# Reshaping a nanobody interface against a DUF4252 protein

The target was a DUF4252 domain-containing protein from Pedobacter. Its binding site was mostly helical, mixing charged and nonpolar side chains around a short loop.

Target sequence: MRTSLIFALLIGMLFTDDDLKMNELRDLYERAPVSETANLKLNKFLETKQSNNALINGYKGAGTMILANHVFNPITKLSKFNKGKKLIERAIKDEPNNIELRYIRFTIQTNLPGFLGYKGNIKSDKVFLINGLSGLADTDLRDRIVDYLIKPGVCTVDELKKVSLWKNK

Starting nanobody: DVQLVESGGGLVQPGGSLRLSCVASGFTFEIYGVGWVRQAPGKGLEWVSEIDNDGETTYADSVKGRFAISRDNAKNTLYLQMNRLKPEDTAVYYCARGEGWYSTIKYAGQGTQVTVSS

All structures and binding effects here were predicted by computation, and none was measured. Residues are numbered sequentially along each chain, not by an antibody scheme. Each round made substitutions in the binder and was compared with the parent sequence, the best design up to that point.

## 1. Gly33Gln + Gly100His + Trp101Val

This combination was expected to hurt binding greatly. In the parent, CDR1 Gly33 and Gly100 made backbone hydrogen bonds to target His70 and Asn69, respectively, while binder Trp101 lay against a patch including target Phe81, Leu112 and Leu116. The variant could not be placed reliably, and no single substitution could be blamed.

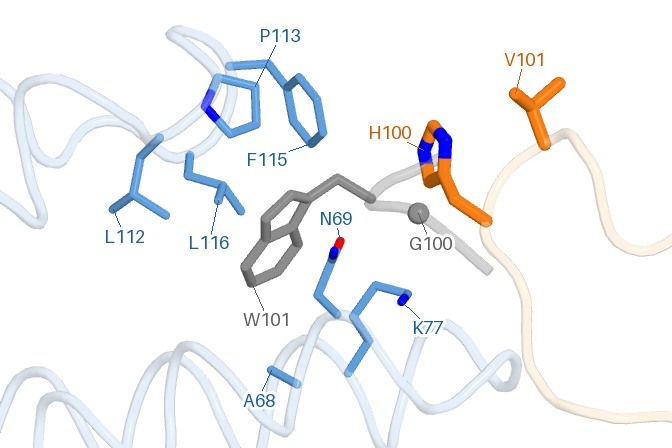
Trp101Val and Gly100His are overlaid on the parent's pose near target Asn69, Lys77 and Leu116, with old side chains gray, new ones orange and target residues blue. Only one of the repeated predictions is pictured each time, with dashes for its possible hydrogen bonds; some don't hold up in repeat predictions, and the text doesn't count them.

## 2. Asp54Trp

Tryptophan at this CDR2 position was expected to hurt. The aspartate had formed a salt bridge with target Lys80, which a neutral ring cannot supply. Losing it may have mattered in this parent, but the variant's binding mode was too uncertain to tell.

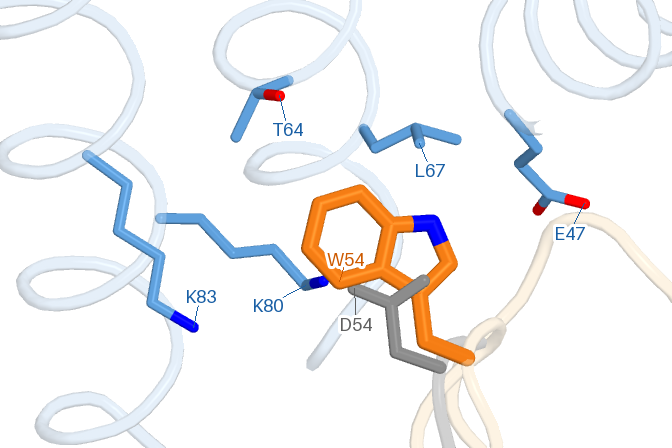
Asp54Trp is shown with target Thr64, Leu67 and Lys80.

## 3. Asn53Tyr

This CDR2 substitution was expected to help, and it entered the parent sequence. Asparagine had touched target Leu67 and hydrogen-bonded to Lys80; tyrosine rested against Leu67, Val71 and Lys80. Its ring probably covered this largely nonpolar surface better. Binder Glu56 also gained a salt bridge to target Lys80, and binder Ile31 a backbone hydrogen bond to target His70.

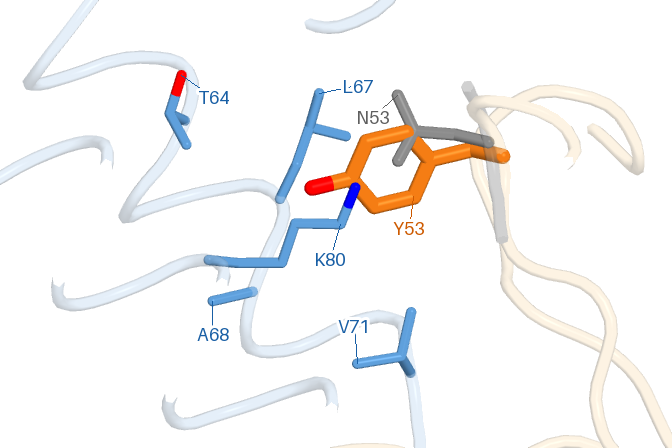
Asn53Tyr appears beside target Leu67, Val71 and Lys80.

## 4. Phe27Tyr + Val34Ala + Gly100Ala

Together these were expected to hurt badly, and were dropped. CDR1 Phe27 and Val34 had only grazed the target, whereas the binder's Gly100 backbone bonded to target Asn69 and Lys77. No dependable complex emerged. Restricting the glycine's backbone or loosening the nanobody's internal packing were both possible causes.

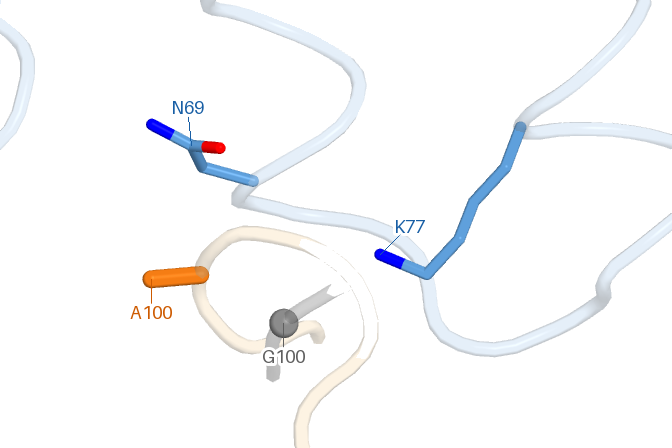
Gly100Ala is shown with target Asn69 and Lys77.

## 5. Glu50Phe + Gly98Gln + Trp101Gln

The parent stayed, as this set was expected to hurt severely. CDR2 Glu50 had hydrogen-bonded to the backbone of target Phe72 and Asn73, binder Trp101 had packed broadly, and binder Gly98 had made little contact. Phenylalanine cannot make those bonds, and glutamine lacks tryptophan's flat surface, but without a credible pose the cause remained open.

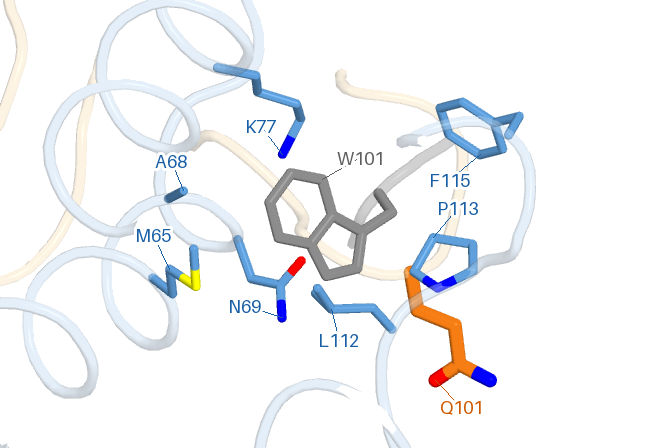
Trp101Gln is overlaid on the parent's pose near target Asn69, Lys77 and Leu112.

## 6. Thr28Ile

Isoleucine in this CDR1 position was expected to help and was kept. It gave up threonine's side-chain hydrogen bond to target Glu36, retained the backbone bond and packing there, and reached target Leu40. Nonpolar contact with leucine may have been worth more than a polar bond that competes with water. Binder Ser103 also gained a hydrogen bond to the target's Phe72 backbone.

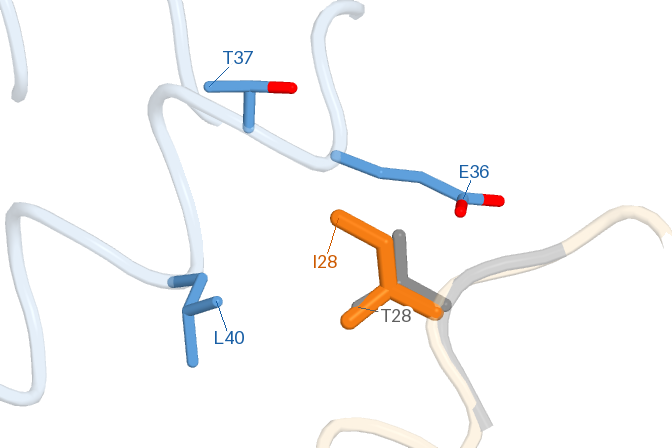
Thr28Ile appears with target Glu36, Thr37 and Leu40.

## 7. Asp54Trp

On the updated parent, this substitution was expected to help, and it was carried forward. The salt bridge to target Lys80 gave way to packing against Thr64, Leu67 and Lys80. Neighboring binder Tyr53 left target Val71 and Lys80 and hydrogen-bonded to Glu47.

The same substitution had been unfavorable in round 2, before the binder acquired Tyr53 and Ile28. Perhaps binder Glu56, which had since paired with target Lys80, made the aspartate dispensable. A rejected substitution can deserve another test once its surroundings change.

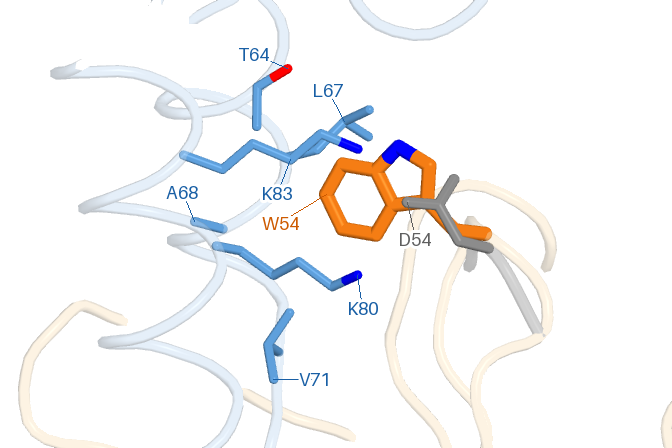
Asp54Trp is drawn among target Thr64, Leu67, Val71 and Lys80.

## 8. Gly98Phe

Adding this ring was expected to hurt greatly, so glycine stayed. It had only brushed target His70, Val71 and Phe72, whereas phenylalanine packed against Phe72. Binder Arg97 even gained a salt bridge to target Glu36, although framework Trp47 lost contact with target Asn73. These contacts did not explain the large penalty; strain within the binder was one possibility.

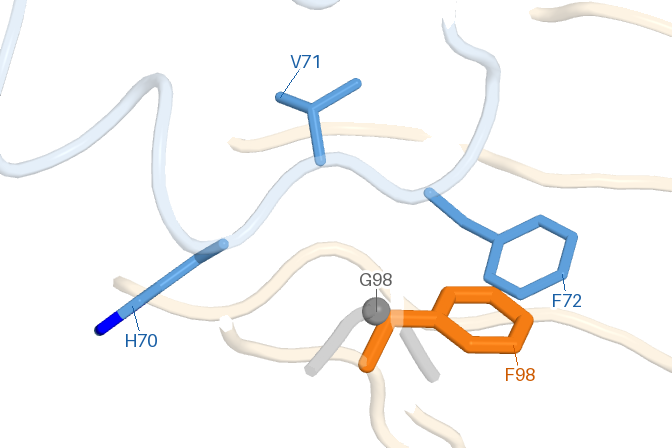
Gly98Phe is shown beside target His70, Val71 and Phe72.

## 9. Tyr53Asn + Trp101Phe + Ile105Lys

This trio was expected to hurt sharply and was discarded. It removed the tyrosine that engaged target Glu47 and Leu67, shrank the ring that hydrogen-bonded to target Asn69, and put a charge where isoleucine had touched target Phe72. Each could have contributed, and the variant had no trustworthy pose.

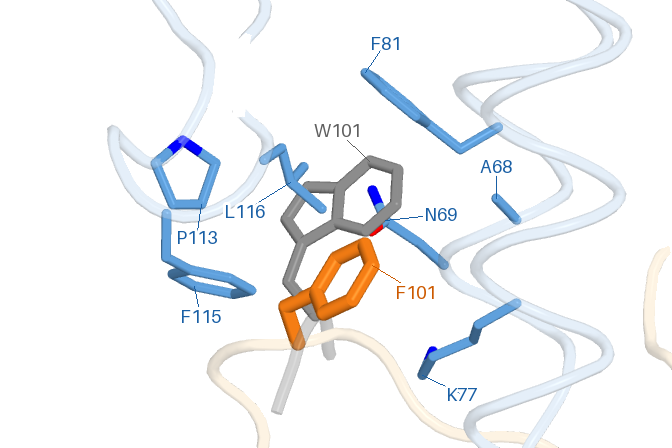
Trp101Phe appears with target Asn69, Lys77, Phe81 and Leu116.

## 10. Phe27Tyr

Predicted binding was essentially unchanged, and the parent was retained. Either ring at this CDR1 position only skimmed target Glu36, though binder Ile31 lost contact with target Leu67 in the variant. This suggested that the penalty in round 4 came from Val34Ala, Gly100Ala or both, bearing in mind that the parent had changed.

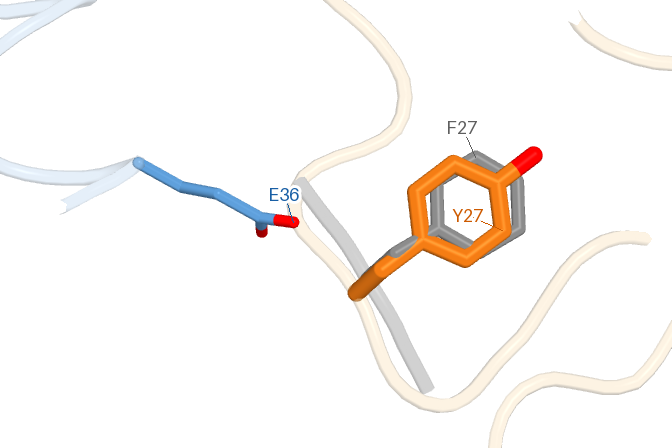
Phe27Tyr is shown near target Glu36.

## 11. Glu50Tyr

On its own, this CDR2 substitution was expected to hurt severely, and it was rejected. Glutamate had lain along the target's Val71–Asn73 loop and hydrogen-bonded to its backbone. Tyrosine yielded no reliable complex. As with phenylalanine in round 5, a bulky ring probably suited this polar niche poorly.

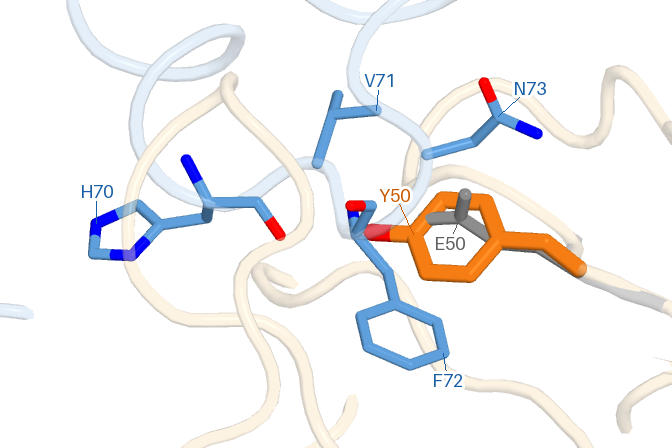
Glu50Tyr is overlaid on the parent's pose beside target Val71, Phe72 and Asn73.

## 12. Gly33Gln + Tyr102Thr + Ser103Gly

These substitutions were expected to help, and all three joined the parent sequence. CDR1 Gln33 kept the backbone bond to target His70, packed against Val71 and Phe72, and hydrogen-bonded to the backbone of Phe72 and Asn73. Binder Thr102 lost tyrosine's contact with target Phe115, while Gly103, replacing a by then loosely engaged serine, bonded backbone to backbone with target Phe72.

Binder Glu50 meanwhile exchanged its bond to the target's Phe72 backbone for one to Asn73. A closer fit to the loop plausibly explained the gain, though the credit could not be divided. Gln33 had also appeared in round 1, making its companions there the likelier culprits.

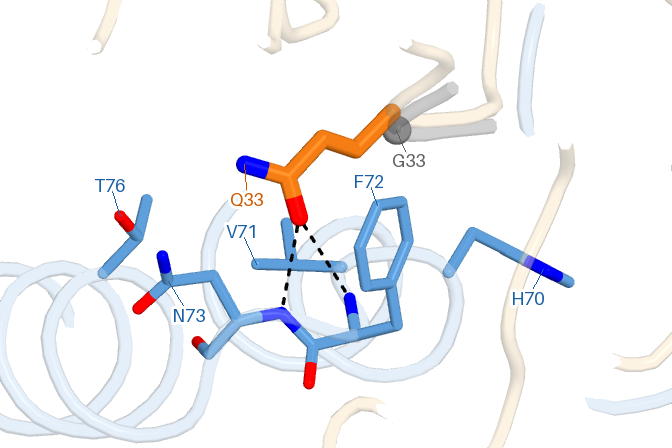
Gly33Gln is drawn with target His70, Val71, Phe72 and Asn73.

## 13. Tyr32Arg

Arginine at this CDR1 position was expected to hurt and was not kept. Tyrosine had hydrogen-bonded to target Glu36 and packed against Glu36 and His70. Arginine formed a salt bridge with Glu36 and a hydrogen bond to His70, but binder Ile28 lost its backbone bond to target Glu36 and its contact with Leu40. The new charge pair apparently did not repay that disturbance.

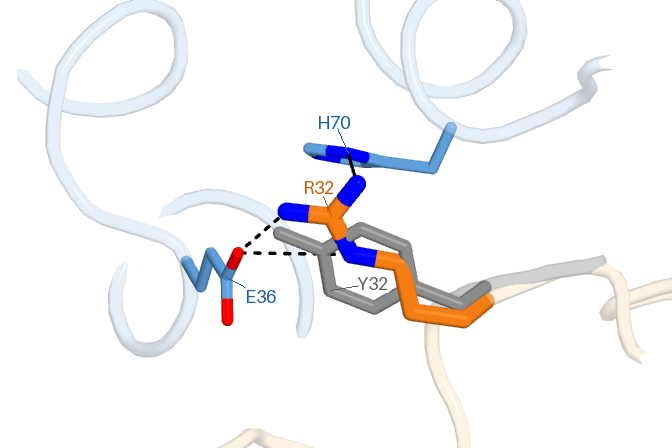
Tyr32Arg appears with target Glu36 and His70.

## 14. Thr58His

This CDR2 change was expected to hurt, leaving the parent in place. Threonine had scarcely reached target Thr76, and histidine packed against it. That added contact did not account for the result.

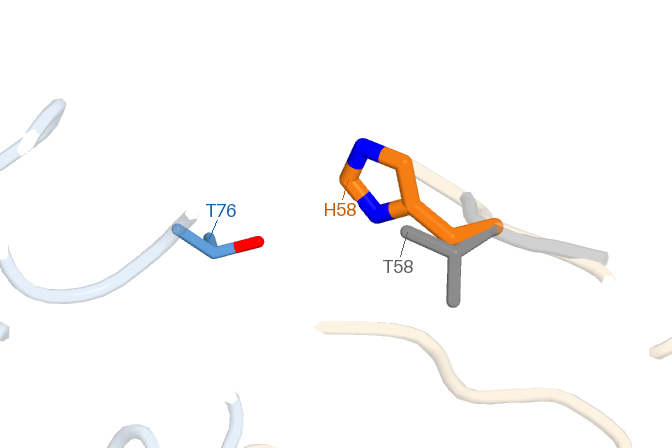
Thr58His is shown next to target Thr76.

## 15. Gln33Val

Valine was expected to hurt greatly, so glutamine remained in CDR1. Its side chain had hydrogen-bonded to the backbone of target Phe72 and Asn73, and the variant could not be positioned convincingly. Because glycine had been tolerated without those bonds, valine's branching close to the backbone may also have crowded the site.

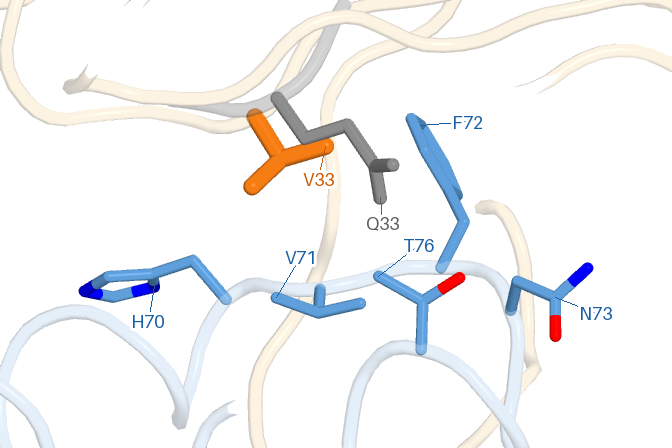
Gln33Val is drawn with target His70, Val71, Phe72 and Asn73.

## The resulting design

The best design came from round 12 and was predicted to be far better than the start. It carried Thr28Ile + Gly33Gln + Asn53Tyr + Asp54Trp + Tyr102Thr + Ser103Gly.

Final sequence: DVQLVESGGGLVQPGGSLRLSCVASGFIFEIYQVGWVRQAPGKGLEWVSEIDYWGETTYADSVKGRFAISRDNAKNTLYLQMNRLKPEDTAVYYCARGEGWTGTIKYAGQGTQVTVSS

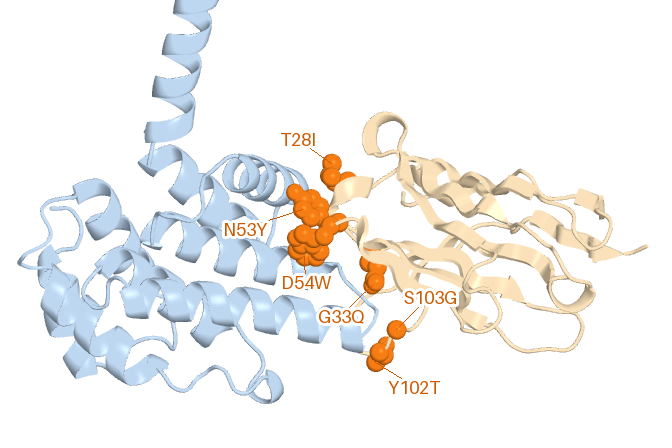
The final complex is shown with the target pale blue, the binder pale orange and the side chains that differ from the start as orange spheres.

## What this target wants from a binder

Along target His70 to Asn73, the predictions favored hydrogen-bond partners: glutamine at binder position 33, glutamate at 50 and the backbone of glycine at 103. Around target Glu36 and Leu40, they favored nonpolar Ile28 and aromatic Tyr32 on the binder. Binder Ile31 packed there too and Glu30 paired with target Lys44, although neither was varied.

Near target Leu67, the preference was for aromatic binder residues Tyr53 and Trp54, with the tryptophan favorable only in the background where binder Glu56 had paired with target Lys80. Binder Trp101 covered target Lys77, Leu78, Phe115 and Leu116 and appeared worth keeping, as did Gly100, though both were replaced only in combinations.

The predictions argued against aromatic rings at binder position 50, phenylalanine at 98, valine at 33, arginine at 32 and histidine at 58. Several of these added contacts, so a new contact alone was a poor guide to better predicted binding.